# Substitutions in an antibody Fv directed at a Mut7-C RNase domain-containing protein

The Fv covered a largely helical surface of the Mut7-C RNase domain-containing protein, bordered by loops and a strand, where lysine and arginine side chains lay beside methionines and other nonpolar residues. All structures and outcomes described here were computed, and although plausible, none was verified by measurement.

Target sequence: MSSKVPKFLVDSMAGKLARRLRMLGFDAEYERTGNIQRLIARAKDEDRIILTRNLRFKKVHIPKGVRVVFLRSELTPIQVRQVIDEFGLREHIRPFTRCVECNEPLVEIKDKEEVRGKVPFYVFQTHEEFSMCPKCRRIYWKGTHVEAMRDMLSRILGMEIEGNEET

Starting Fv: VH: EVQLVESGPSLVKPSQTLSLTCSVTGDSIDSVYQNWIRKFPGNKLEFMGYIDLNGETTYKPSLKSRISITRDTSKNQYFLQLNSVTAEDTATYYCARPDDKSDGEDNALDYWGQGTSVTVSS VL: DIQMTQTTSSLSASLGDGITISCRASQDIALELNWYQQKPDGTVKLLIYYAITLASGVPSRFSGSGSGTDYSLTISNLEQEDIATYFCQQDLTSTYTFGGGTKLEIK

Numbering is sequential along each chain. Binder residues are prefixed VH or VL, and unprefixed residues belong to the target. Each candidate was built from, and compared with, the best design so far, called the template.

## Phenylalanine, arginine and serine at VH 100, 101 and 103

The first candidate had phenylalanine in place of VH Asp100, arginine in place of VH Lys101 and serine in place of VH Asp103, all in CDR-H3. The aspartates had formed salt bridges with Arg32 and Arg22, respectively, while the lysine had only grazed the target.

This candidate ranked far lower. In a shifted pose, the phenylalanine lay against the target's Tyr30 and Arg32, the arginine made little contact, and the serine hydrogen-bonded to Arg19. Losing the salt bridges probably contributed, although no substitution was isolated.

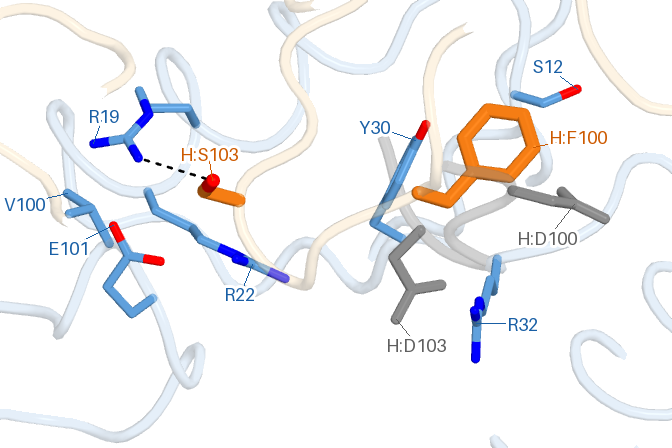
Phenylalanine in place of VH Asp100 and serine in place of VH Asp103 near Arg19, Arg22 and Arg32, with the old binder overlaid on the new pose, old side chains gray, new ones orange and target residues blue. Only one of the repeated predictions is pictured each time, with dashes for its possible hydrogen bonds; only those that persist from model to model count as bonds in the text.

## Leucines at VH 104 and VL 32

Leucine was introduced in place of both VH Gly104 in CDR-H3 and VL Glu32 in CDR-L1. The glycine had skimmed the helix around Gly15 and Arg19, and the glutamate had formed salt bridges with Lys16 and Arg20.

The pair was predicted to destabilize the complex greatly, and no reliable pose emerged. Either the lost charge or a bulkier, less flexible CDR-H3 could have been responsible.

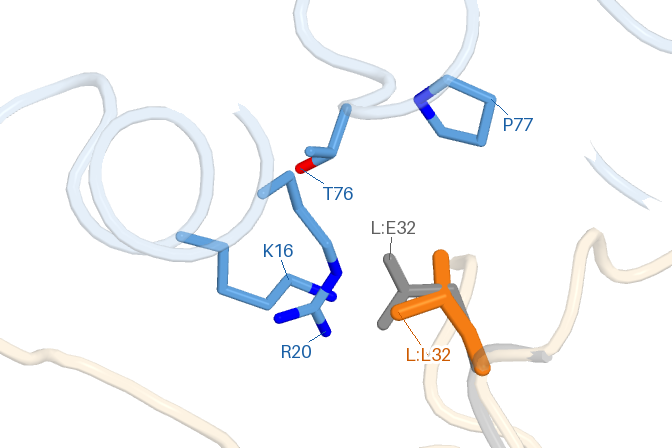
Leucine in place of VL Glu32, overlaid on the template's pose near Lys16 and Arg20.

## Lysine at VL 53

With lysine in place of VL Thr53, a positive charge entered CDR-L2 where the threonine had brushed Arg138.

The result was a much poorer predicted binder that could not be placed with confidence. Repulsion between the lysine and Arg138 was a plausible cause.

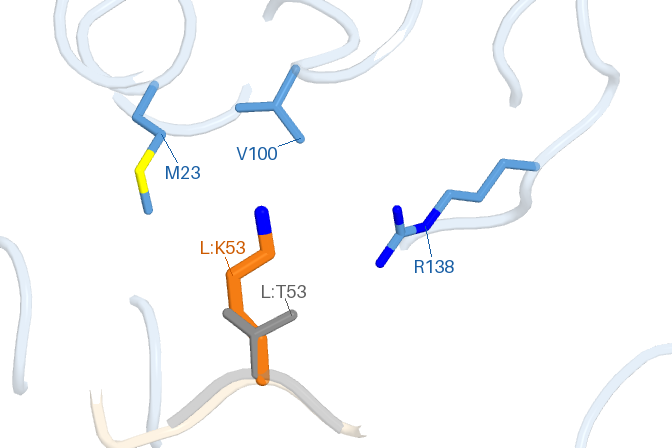
Lysine in place of VL Thr53, overlaid on the template's pose near Met23 and Arg138.

## Glutamine at VL 91

Another candidate had glutamine in place of VL Asp91, a CDR-L3 residue that had held Lys16 through a salt bridge and a backbone hydrogen bond.

Binding was predicted to weaken sharply, and the pose became uncertain. Glutamine can form hydrogen bonds but is neutral, which suggested that Lys16 needed a charged partner here.

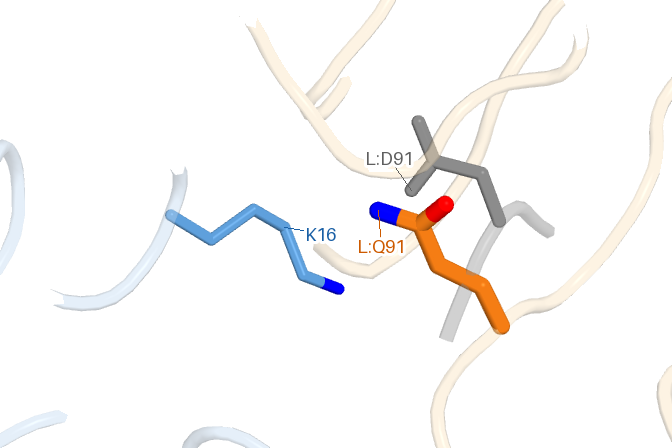
Glutamine in place of VL Asp91, shown with Lys16.

## Phenylalanine at VL 52

In CDR-L2, phenylalanine was tried in place of VL Ile52, which had rested against the helix bearing His145 and Ala148.

The candidate came out ahead in the prediction and became the template. The ring lay against His145, and new contacts joined VL Ala30 to Met152, VL Leu31 to Met149 and VL Ser67 to Ala148. The aromatic side chain may therefore have helped by seating VL more snugly along this helix.

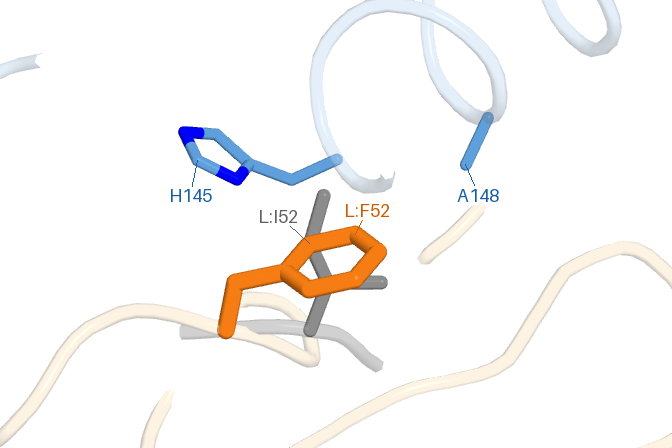
Phenylalanine in place of VL Ile52, shown with His145 and Ala148.

## Alanine at VL 32

Alanine in place of VL Glu32 shortened the side chain that had paired with Lys16 and Arg20.

This single substitution ranked far lower and gave no dependable pose. The carboxylate appeared to anchor these basic residues, so its loss might also have sufficed to explain the earlier leucine pair.

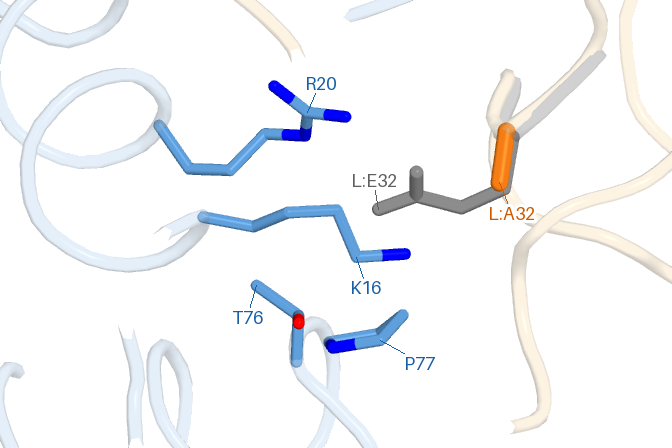
Alanine in place of VL Glu32, overlaid on the template's pose near Lys16 and Arg20.

## Glutamine at VH 31 and threonine at VL 52

Glutamine in place of VH Ser31, in CDR-H1, was combined with threonine in place of VL Phe52. The serine had made a backbone hydrogen bond to Arg32, and the phenylalanine had leaned on His145.

The combination fell far behind in the prediction, with its position on the target unresolved. Threonine probably offered the helix too little nonpolar surface, but the longer glutamine may also have interfered.

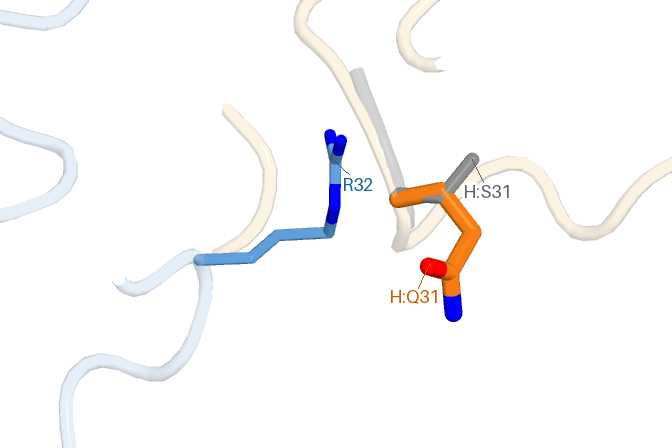
Glutamine in place of VH Ser31, overlaid on the template's pose near Arg32.

## Glutamine at VL 53

Glutamine was next put in place of VL Thr53, which had made only glancing contact with Met23 and Arg138.

The ranking was essentially unchanged, and the template was retained. The glutamine settled against Met23 without evident benefit. Tolerance of this long, neutral side chain supported the inference that lysine had been disfavored for its charge.

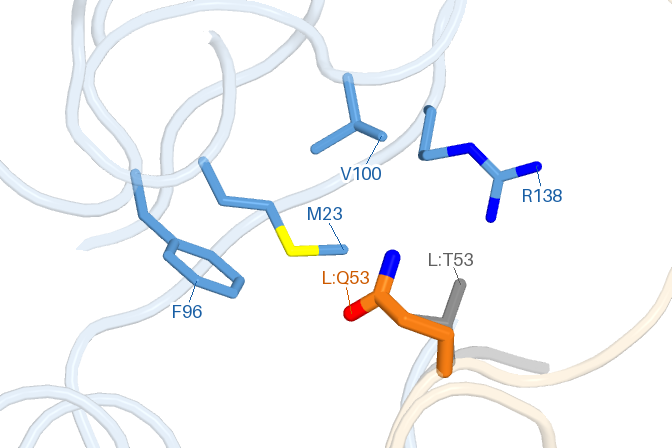
Glutamine in place of VL Thr53, shown with Met23 and Arg138.

## Glycines at VH 102 and VL 31, serine at VL 28

This candidate carried glycine in place of VH Ser102, serine in place of VL Asp28 and glycine in place of VL Leu31. VH Ser102 had scarcely reached Arg32. In CDR-L1, the aspartate had formed a salt bridge with Arg155, and the leucine had nestled among Ala148, Met149 and Met152.

The substitutions were predicted to destabilize the complex severely, and no convincing pose was found. Lost packing, the missing salt bridge and greater loop flexibility were all possible causes.

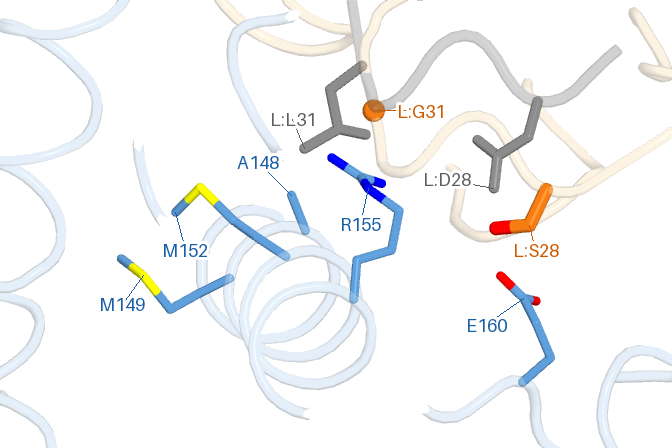
Glycine in place of VL Leu31 and serine in place of VL Asp28, shown with Ala148, Met149, Met152 and Arg155.

## Tyrosine at VH 53 and glutamine at VL 32

Tyrosine in place of VH Leu53, in CDR-H2, accompanied glutamine in place of VL Glu32. The leucine had lightly touched the target's Ser12, Tyr30 and Arg32, while the glutamate had bridged Lys16 and Arg20.

The candidate was a far poorer predicted binder, with no trustworthy pose. Glutamine resembles glutamate in size, so the result again pointed to charge, although crowding by the tyrosine could not be excluded.

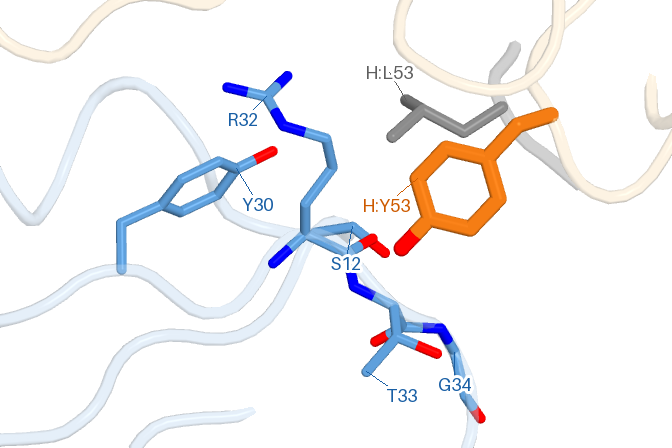
Tyrosine in place of VH Leu53, overlaid on the template's pose near the target's Ser12, Tyr30 and Arg32.

## Glutamate at VH 106 and aspartate at VH 107

CDR-H3 received glutamate in place of VH Asp106 and aspartate in place of VH Asn107. In the template, VH Asp106 had formed a salt bridge with Arg19, and the asparagine had lain against Lys16.

The pair was predicted to strengthen binding and was carried forward. The glutamate formed salt bridges with both Arg19 and Arg20, and the new aspartate with Lys16. Hydrogen bonds also appeared from VL Tyr50 to Arg20 and from VL Ser94 to Glu74, while contacts such as that of VL Ala30 with Pro77 were lost. Longer reach and added negative charge probably suited this basic helix, though their contributions were not separated.

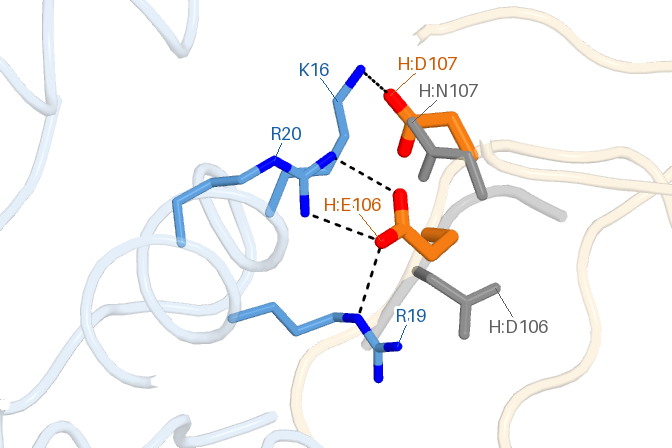
Glutamate in place of VH Asp106 and aspartate in place of VH Asn107, shown with Lys16, Arg19 and Arg20.

## Asparagine at VH 31, aspartate at VH 56 and tyrosine at VL 30

The next candidate had asparagine in place of VH Ser31, aspartate in place of VH Glu56 and tyrosine in place of VL Ala30. The serine had by now only grazed Arg32, the CDR-H2 glutamate had paired with Arg56, and the CDR-L1 alanine had touched Met152.

It ranked higher and became the template. The tyrosine spanned Pro77, Met152 and Ile156, whereas the asparagine remained marginal and the aspartate made no lasting contact. VH Val32 also came to rest against Arg32. Fuller coverage of the nonpolar patch was the likeliest explanation, but the gain could be assigned only to the set.

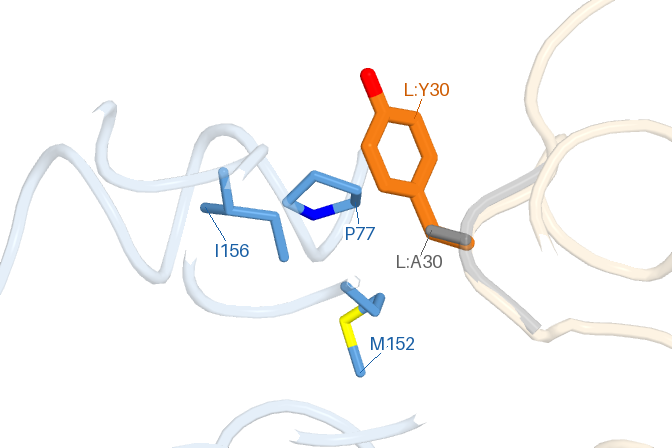
Tyrosine in place of VL Ala30, shown with Pro77, Met152 and Ile156.

## Aspartate at VH 54 and valine at VL 31

Aspartate in place of VH Asn54 was paired with valine in place of VL Leu31. The CDR-H2 asparagine had skirted Met13 and Gly34, and the leucine had sat against Met149 and Met152.

This candidate came out behind in the prediction. Valine still met both methionines and the aspartate hardly reached Gly34, but the contacts of VH Val32 with Arg32 and VL Ser94 with Glu74 disappeared. The contacts at the substituted positions did not clearly explain the decline.

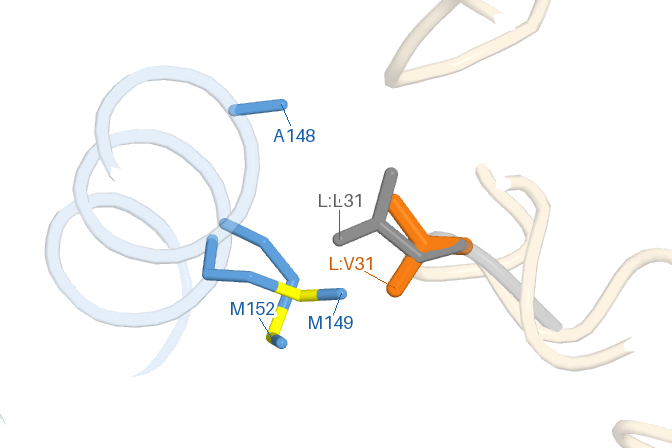
Valine in place of VL Leu31, shown with Ala148, Met149 and Met152.

## Glutamine at VH 99, isoleucine at VL 31 and aspartate at VL 92

Here glutamine stood in place of VH Asp99, isoleucine in place of VL Leu31 and aspartate in place of VL Leu92. VH Asp99, in CDR-H3, had brushed Arg32. VL Leu31 had contacted Met149 and Met152, and VL Leu92, in CDR-L3, had rested on Pro77.

Binding was predicted to weaken greatly. Isoleucine kept the methionine contacts and added Ala148, but the glutamine had no consistent partner, the new aspartate scarcely met Pro77, and VL Glu32 lost its salt bridge with Lys16. A carboxylate facing nonpolar Pro77 may have unsettled this region, though the other substitutions could have contributed.

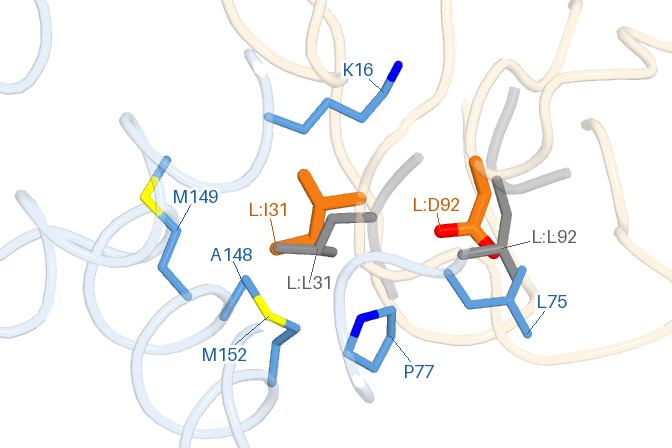
Isoleucine in place of VL Leu31 and aspartate in place of VL Leu92, shown with Lys16, Pro77, Met149 and Met152.

## The resulting Fv

The best design ranked far higher than the start and had a confidently predicted interface. It carried the substituted residues VH Asn31, VH Asp56, VH Glu106, VH Asp107, VL Tyr30 and VL Phe52.

Final Fv: VH: EVQLVESGPSLVKPSQTLSLTCSVTGDSIDNVYQNWIRKFPGNKLEFMGYIDLNGDTTYKPSLKSRISITRDTSKNQYFLQLNSVTAEDTATYYCARPDDKSDGEEDALDYWGQGTSVTVSS VL: DIQMTQTTSSLSASLGDGITISCRASQDIYLELNWYQQKPDGTVKLLIYYAFTLASGVPSRFSGSGSGTDYSLTISNLEQEDIATYFCQQDLTSTYTFGGGTKLEIK

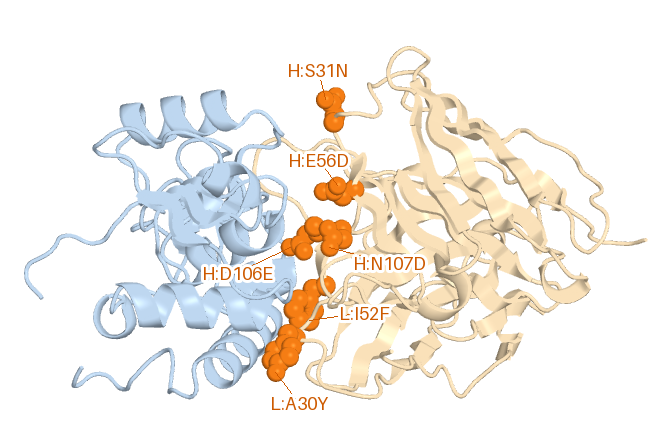
The whole final complex, with the target pale blue, the binder pale orange and side chains that differ from the start as orange spheres.

## What the predictions favored

The predictions favored carboxylates around the basic helix bearing Lys16, Arg19 and Arg20. The evidence was clearest for VL Glu32 and VL Asp91, each replaced alone, while VH Glu106 and VH Asp107 were supported as a pair. VH Asp100, VH Asp103 and VL Asp28 also seemed worth retaining, though they were replaced only in combinations.

Against Pro77 and the helix from His145 to Ile156, the predictions favored large nonpolar or aromatic side chains: VL Phe52 and, on less direct evidence, VL Tyr30, VL Leu31 and VL Leu92. VL Tyr50, never varied, linked the two patches by contacting Arg20, Met23 and Met149.

The changes to avoid were neutralizing VL Glu32 or VL Asp91 and placing a positive charge at VL 53. More tentatively, the predictions also disfavored small or polar side chains at VL 31, VL 52 and VL 92.